# Recognizing an arginine among helix and loop: a nanobody against ribosomal protein L38e

A binder that covers a polar surface has to make up for the water it displaces. This site, on the archaeal 50S ribosomal protein L38e, offered a lysine and an arginine at the end of a helix, exposed backbone, and a loop bearing proline and serine. Lysine and arginine have charged tips on long hydrocarbon stems, so they can be met with opposite charge, nonpolar packing or both.

The target sequence was: MEVEIKEVNIMPEEITDVEKFLEIAKTRASECRIKKSGEHVKIKLRTPSKLYTLKTDSAHAEEILKQIEIEHIEM

The starting nanobody, of 114 residues, was: DVQLQESGGGLVQAGGSLRLSCAASGSSVSSGLYGWWRQAPGKEREFVARIGSRGTTVLADSVKGRFTISIDSAENTLALQMNRLKPEDTAVYYCFADTNGDYWGQGTQVTVSS

Here is the predicted structure of the unmutated complex.
């Protein structure tokens, strides 16, 4: 059985560890995007090779975003 | 694919300056993300500075105001200017690239004497 996989350069990854997420934001991320859906917030970090997503609520998202230096782009 | 070679390390007195250079091949320093990490004896490798393809820089809080990162697209090199050096800056400094994967140089020793 053969499976041919054609991959895009960006590999999605969900992260639950806030400290790790903030380290990626500082050391690797070129973009920070925010998607709000009711009380749920997704914060997305794009690096040259990967896309990282953190899912949280509005209150925690505010605290996390204060610590991200690069520009926040709302979706 | 990407090869990185550091130079410019050495021994310097506290308060002094040193400039590290990293020659890249296999990818342009203008595409992707390039940076510097360092590792002191007995510690984990820590972030120092990075520069993205659009020229935006980020530095670790411990080096802000003292270190500057830059690229030279014509020579395809990355540089780290280190001013007002402190003994706690003593470490092996590694050039790093995030392009289609992670690439690391071999490291260059920086020793700051008090």
């Amino acid at each position: 059985m053969e499976v041919e996989i054609k991959e895009v350069n960006i590999m999605p990854e969900e992260i639950t560890d806030v400290e790790k997420f903030l380290e990626i934001a500082k050391t690797r991320a070129s973009e920070c995007r925010i998607k709000k859906s009711g009380e749920h917030v997704k914060i997305k970090l794009r690096t040259p090779s990967k896309l990282y997503t953190l899912k949280t609520d509005s209150a925690h998202a505010e605290e996390i975003l204060k610590q991200i230096e690069i520009e926040h782009i709302e979706m | 694919d990407v090869q990185l070679q550091e130079s410019g390390g050495g021994l310097v007195q506290a308060g002094g300056s040193l400039r590290l250079s990293c020659a890249a091949s296999g990818s342009s320093v203008s595409s992707g993300l390039y940076g510097w990490w360092r590792q002191a004896p007995g510690k984990e490798r820590e972030f120092v500075a990075r520069i993205g393809s659009r020229g935006t820089t980020v530095l670790a809080d411990s080096v802000k105001g003292r270190f500057t990162i830059s690229i030279d697209s014509a020579e395809n090199t990355l540089a780290l200017q280190m001013n007002r050096l402190k003994p706690e800056d003593t470490a092996v400094y590694y050039c790093f690239a995030d392009t289609n994967g992670d690439y690391w140089g071999q490291g260059t020793q920086v020793t700051v004497s008090s």

All structures and binding changes here were computed by a model that assessed predicted interfaces, and none was measured. Residues are numbered sequentially along each chain, without an antibody numbering scheme.

At the start, the nanobody's framework residues W37 and F47 lay against the target's T27, with F47 also reaching K26. Its CDR2 hydrogen-bonded to the target backbone, while CDR3 met the target's R28, P48 and S49. Each candidate carried one nanobody mutation and was compared with the baseline, the best design up to that point.

## CDR1 beside the proline

With G32L, the modelled interaction became much weaker. The nanobody's G32 had only grazed the target's P48, and with leucine there the complex could not be placed with confidence. Leucine can pack well against a proline ring, but here it may have lacked room or disturbed a CDR1 conformation that relied on glycine. The starting design remained the baseline.

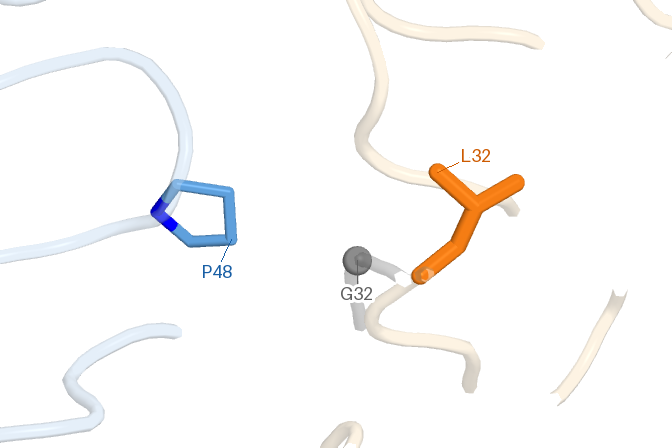
G32L near the target's P48, laid onto the earlier pose, with the old side chain gray, the new one orange and target residues blue. These views use one predicted model apiece and draw its polar contacts as dashes; a bond that most other predictions lack is treated as absent in the text.

## CDR2 at the helix end

R50D weakened the modelled interaction sharply and was discarded. The nanobody's R50 had hydrogen-bonded to the backbone of target residues A25, K26 and A29, whereas the aspartate variant had no reliable pose. Carbonyls at the end of a helix lack their usual partners, and arginine can donate to several at once. Aspartate is short and carries the opposite charge, so it probably could not serve them.

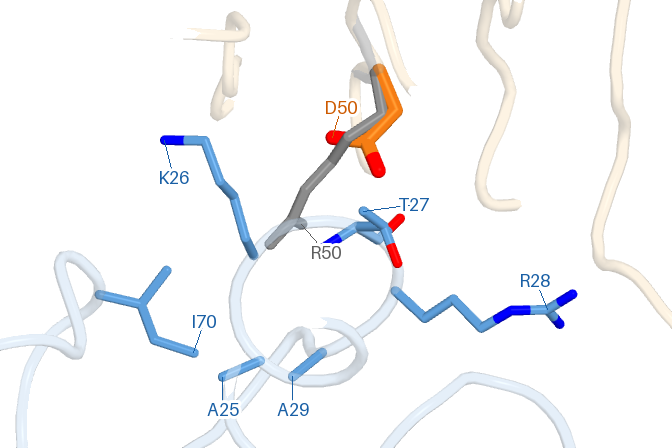
R50D laid onto the earlier pose, with the target's A25 through A29 and I70.

G52D made the modelled interaction stronger. Glycine had made no lasting contact with the target, while aspartate packed against its S30, at the start of the strand after the helix. A short polar side chain plausibly filled a gap while staying partly in water. This candidate became the baseline.

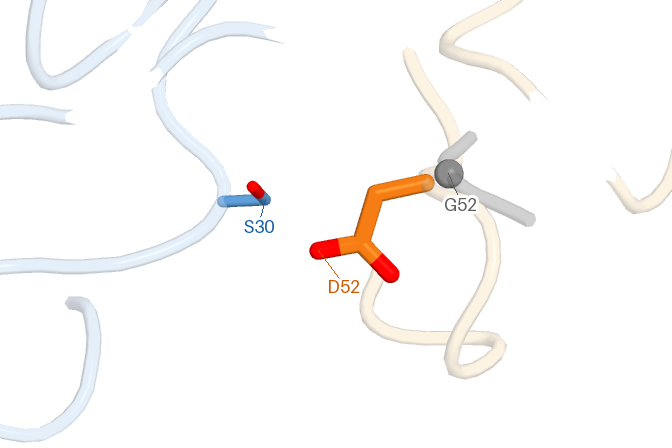
G52D beside the target's S30.

## CDR3 at the arginine

The modelled interaction was essentially unchanged by D102E. The nanobody's aspartate had formed a salt bridge with the target's R28. The longer glutamate kept it, packed on R28, and added a salt bridge to the target's K50 and a hydrogen bond to its Y52.

The pose also shifted. The nanobody's R50 gained a backbone hydrogen bond to T27 but lost the one to A25, and its D98 gained one to S49. Packing of its L33 on P48 and its F47 on K26 disappeared. Gains and losses may have cancelled, and D102 stayed.

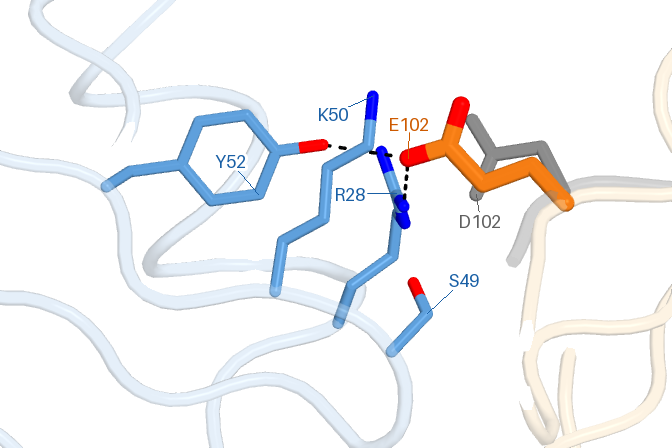
D102E with the target's R28, S49, K50 and Y52, the old binder laid onto the new pose.

## The strand facing position 52

D52H left the modelled interaction far weaker. Where the nanobody's aspartate had rested on the target's S30, histidine yielded no dependable arrangement. The ring may have been too bulky for the space, although the loss of charge could also have mattered.

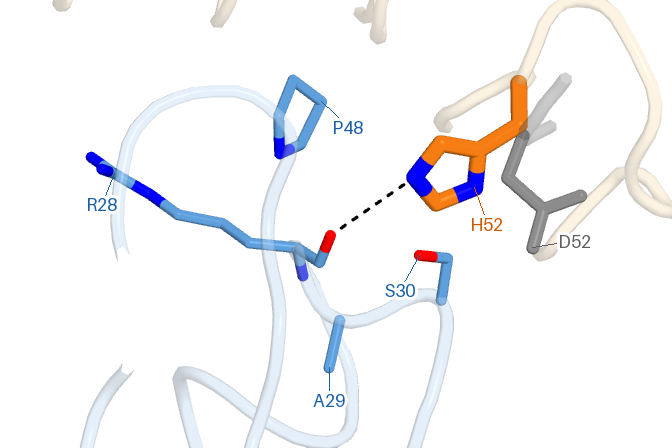
D52H with the target's R28, A29, S30 and P48.

The modelled interaction also weakened with D52S, though less drastically. Serine only brushed the target's S30. Taken together, the variants suggested that glycine and serine were too small to make the contact and histidine too large. Aspartate was retained.

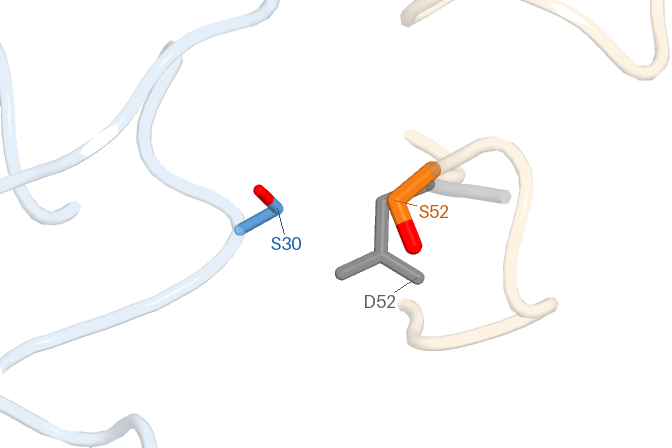
D52S beside the target's S30.

## The surroundings of R28 and K26

D102L strengthened the modelled interaction. Leucine gave up the salt bridge with the target's R28 and packed against that residue instead. Nearby, the nanobody's D98 gained a hydrogen bond to the backbone of the target's S49, and its T99 paired with S49 backbone to backbone. Since D98 already balanced the charge of R28, a second carboxylate may have cost more to strip of water than it returned. The baseline now carried G52D/D102L.

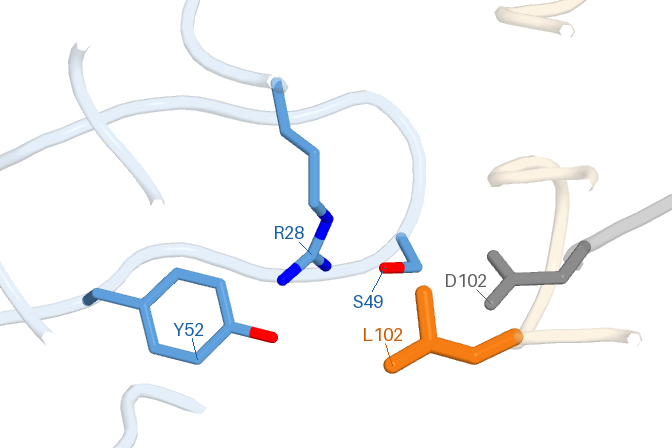
D102L with the target's R28, S49 and Y52.

A much weaker modelled interaction followed L102G. Removing the side chain that lay on the target's R28 left no trustworthy pose. Glycine may have both uncovered the arginine and loosened CDR3, so leucine stayed.

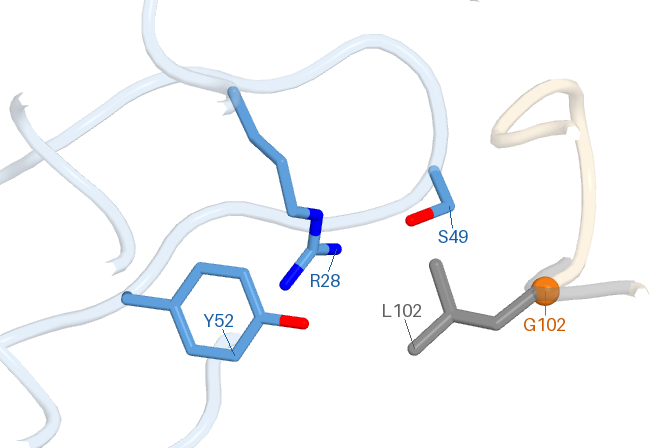
L102G laid onto the earlier pose, with the target's R28, S49 and Y52.

For V58E, the modelled interaction was far weaker. In the baseline, the nanobody's V58 made only glancing contact with the target's K26, and the glutamate variant did not settle convincingly on the target. An acid beside a lysine might seem attractive, but this position probably faced the hydrocarbon stem, and the target's E69 was a possible source of repulsion. The mutation was dropped.

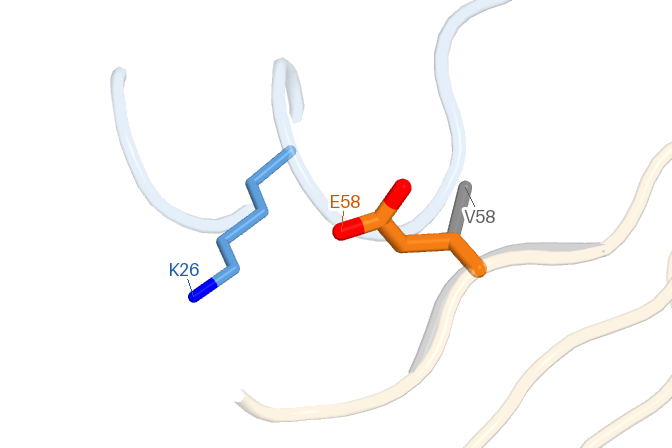
V58E near the target's K26, laid onto the earlier pose.

L102N left the modelled interaction about as strong as before. Asparagine touched the target's R28 and S49 only lightly, so leucine's packing alone could not explain the preference at this position. What the two shared was moderate size and no charge, which may have mattered more than hydrophobicity. The baseline kept leucine.

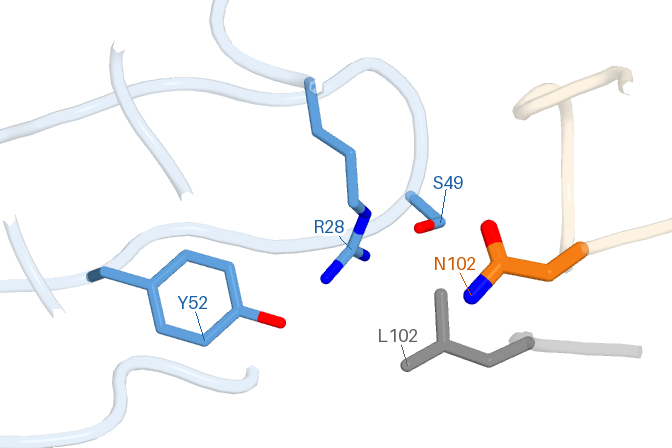
L102N with the target's R28, S49 and Y52.

## CDR3 along the proline–serine loop

D98N made the modelled interaction much weaker. The nanobody's D98 had formed a salt bridge with the target's R28, packed on P48, and hydrogen-bonded to both the side chain and backbone of S49. With asparagine, no reliable pose emerged. Because the two residues are nearly the same shape, the result pointed to a need for the charge and the paired acceptor oxygens. D98 stayed.

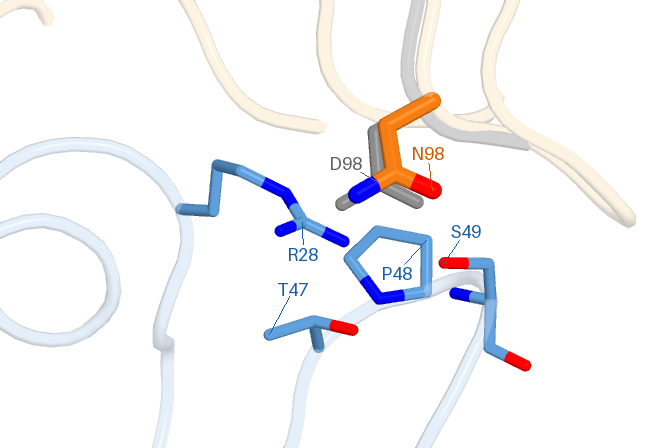
D98N laid onto the earlier pose, with the target's R28, T47, P48 and S49.

The modelled interaction weakened with G101R. The nanobody's glycine had skimmed the target's S49, and arginine added only a faint contact with the target's I5. These contacts did not explain the loss, though reduced loop freedom or extra positive charge near a basic patch might have. Glycine was kept.

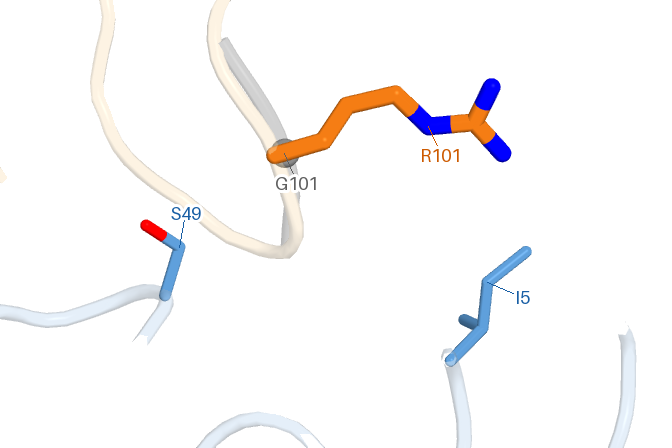
G101R with the target's I5 and S49, the old binder laid onto the new pose.

F96L likewise gave a weaker modelled interaction and was set aside. The nanobody's phenylalanine had packed on the target's R28, which leucine scarcely reached. A broad aromatic face suits arginine's flat, positive head, and the smaller aliphatic group presumably covered it less well.

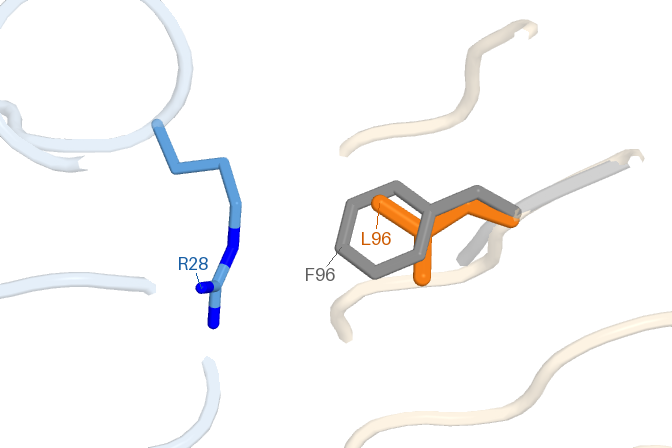
F96L beside the target's R28, the old binder laid onto the new pose.

D98E weakened the modelled interaction greatly. Glutamate preserved the charge, yet aspartate's network with the target's R28, P48 and S49 gave way to an uncertain pose. One extra methylene probably carried the carboxylate beyond the spot where it could meet these partners together. Position 98 appeared to need both the charge and the length of aspartate, which was retained.

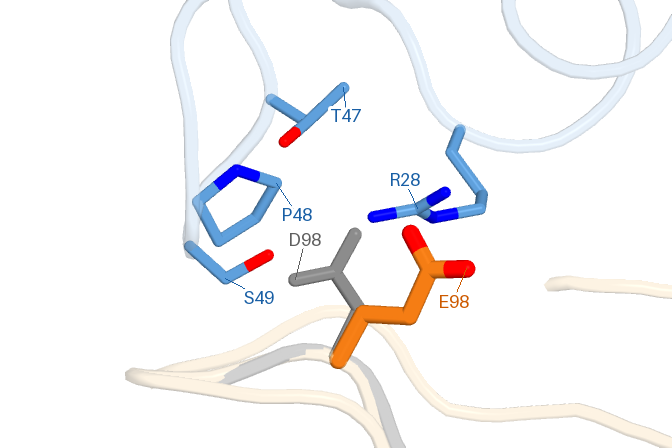
D98E laid onto the earlier pose, with the target's R28, T47, P48 and S49.

## The two flanks of the site

With V58I, the modelled interaction grew stronger. Valine had been at the limit of contact with the target's K26, whereas isoleucine packed against both K26 and E69. The added carbon probably reached the nonpolar stems of these charged residues, a reading consistent with the earlier loss from glutamate here. The mutation joined the baseline.

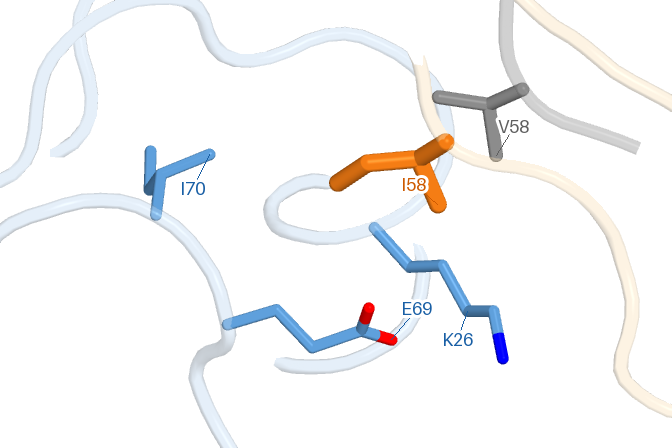
V58I with the target's K26, E69 and I70.

L102E produced a weaker modelled interaction. The nanobody's leucine had simply packed on the target's R28. Glutamate packed on and formed salt bridges with the target's R28 and K50, and hydrogen-bonded to its Y52. These additions apparently did not repay the cost of burying a charge. The result agreed with the earlier comparisons, in which glutamate matched aspartate and leucine surpassed it, and leucine remained.

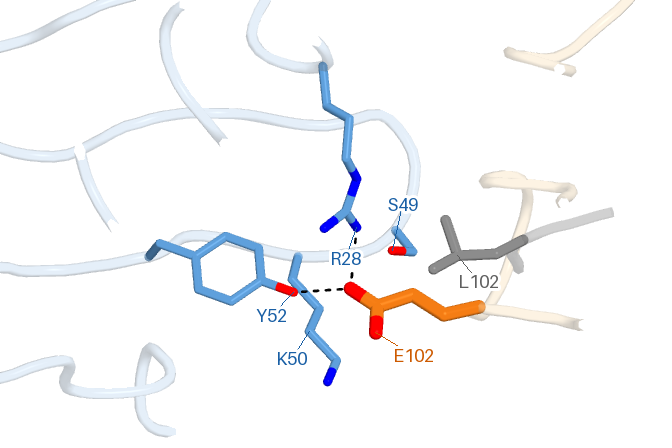
L102E with the target's R28, S49, K50 and Y52.

## The assembled interface

The best design carried G52D/V58I/D102L. Its modelled interaction was much stronger than that of the starting nanobody, and its interface was predicted with moderate confidence.

Its sequence was: DVQLQESGGGLVQAGGSLRLSCAASGSSVSSGLYGWWRQAPGKEREFVARIDSRGTTILADSVKGRFTISIDSAENTLALQMNRLKPEDTAVYYCFADTNGLYWGQGTQVTVSS

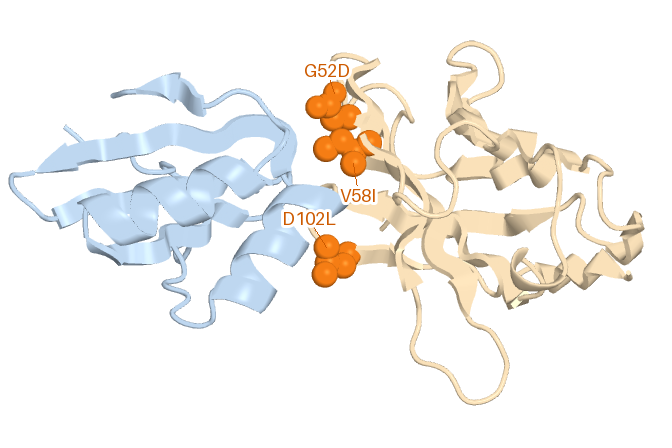
The final complex, with the target pale blue, the binder pale orange and side chains that differ from the start as orange spheres.

The predictions favored a binder anchored by two polar residues: arginine at position 50, bonding to the target backbone at the helix end, and aspartate at 98, linking the target's R28 to its T47–S49 loop. The nanobody's L33, W37 and F47 supplied packing around these anchors, but were never varied.

Elsewhere, the predictions favored phenylalanine over leucine at 96, and an uncharged, medium-sized residue such as leucine or asparagine at 102, both next to the target's R28. They preferred aspartate at 52 against the target's S30, and isoleucine at 58 against its K26 and E69. They argued against altering either anchor, placing large side chains at 32, 52 or 101, removing the side chain at 102, or putting an acid at 58 or 102 merely because a basic target residue lay nearby.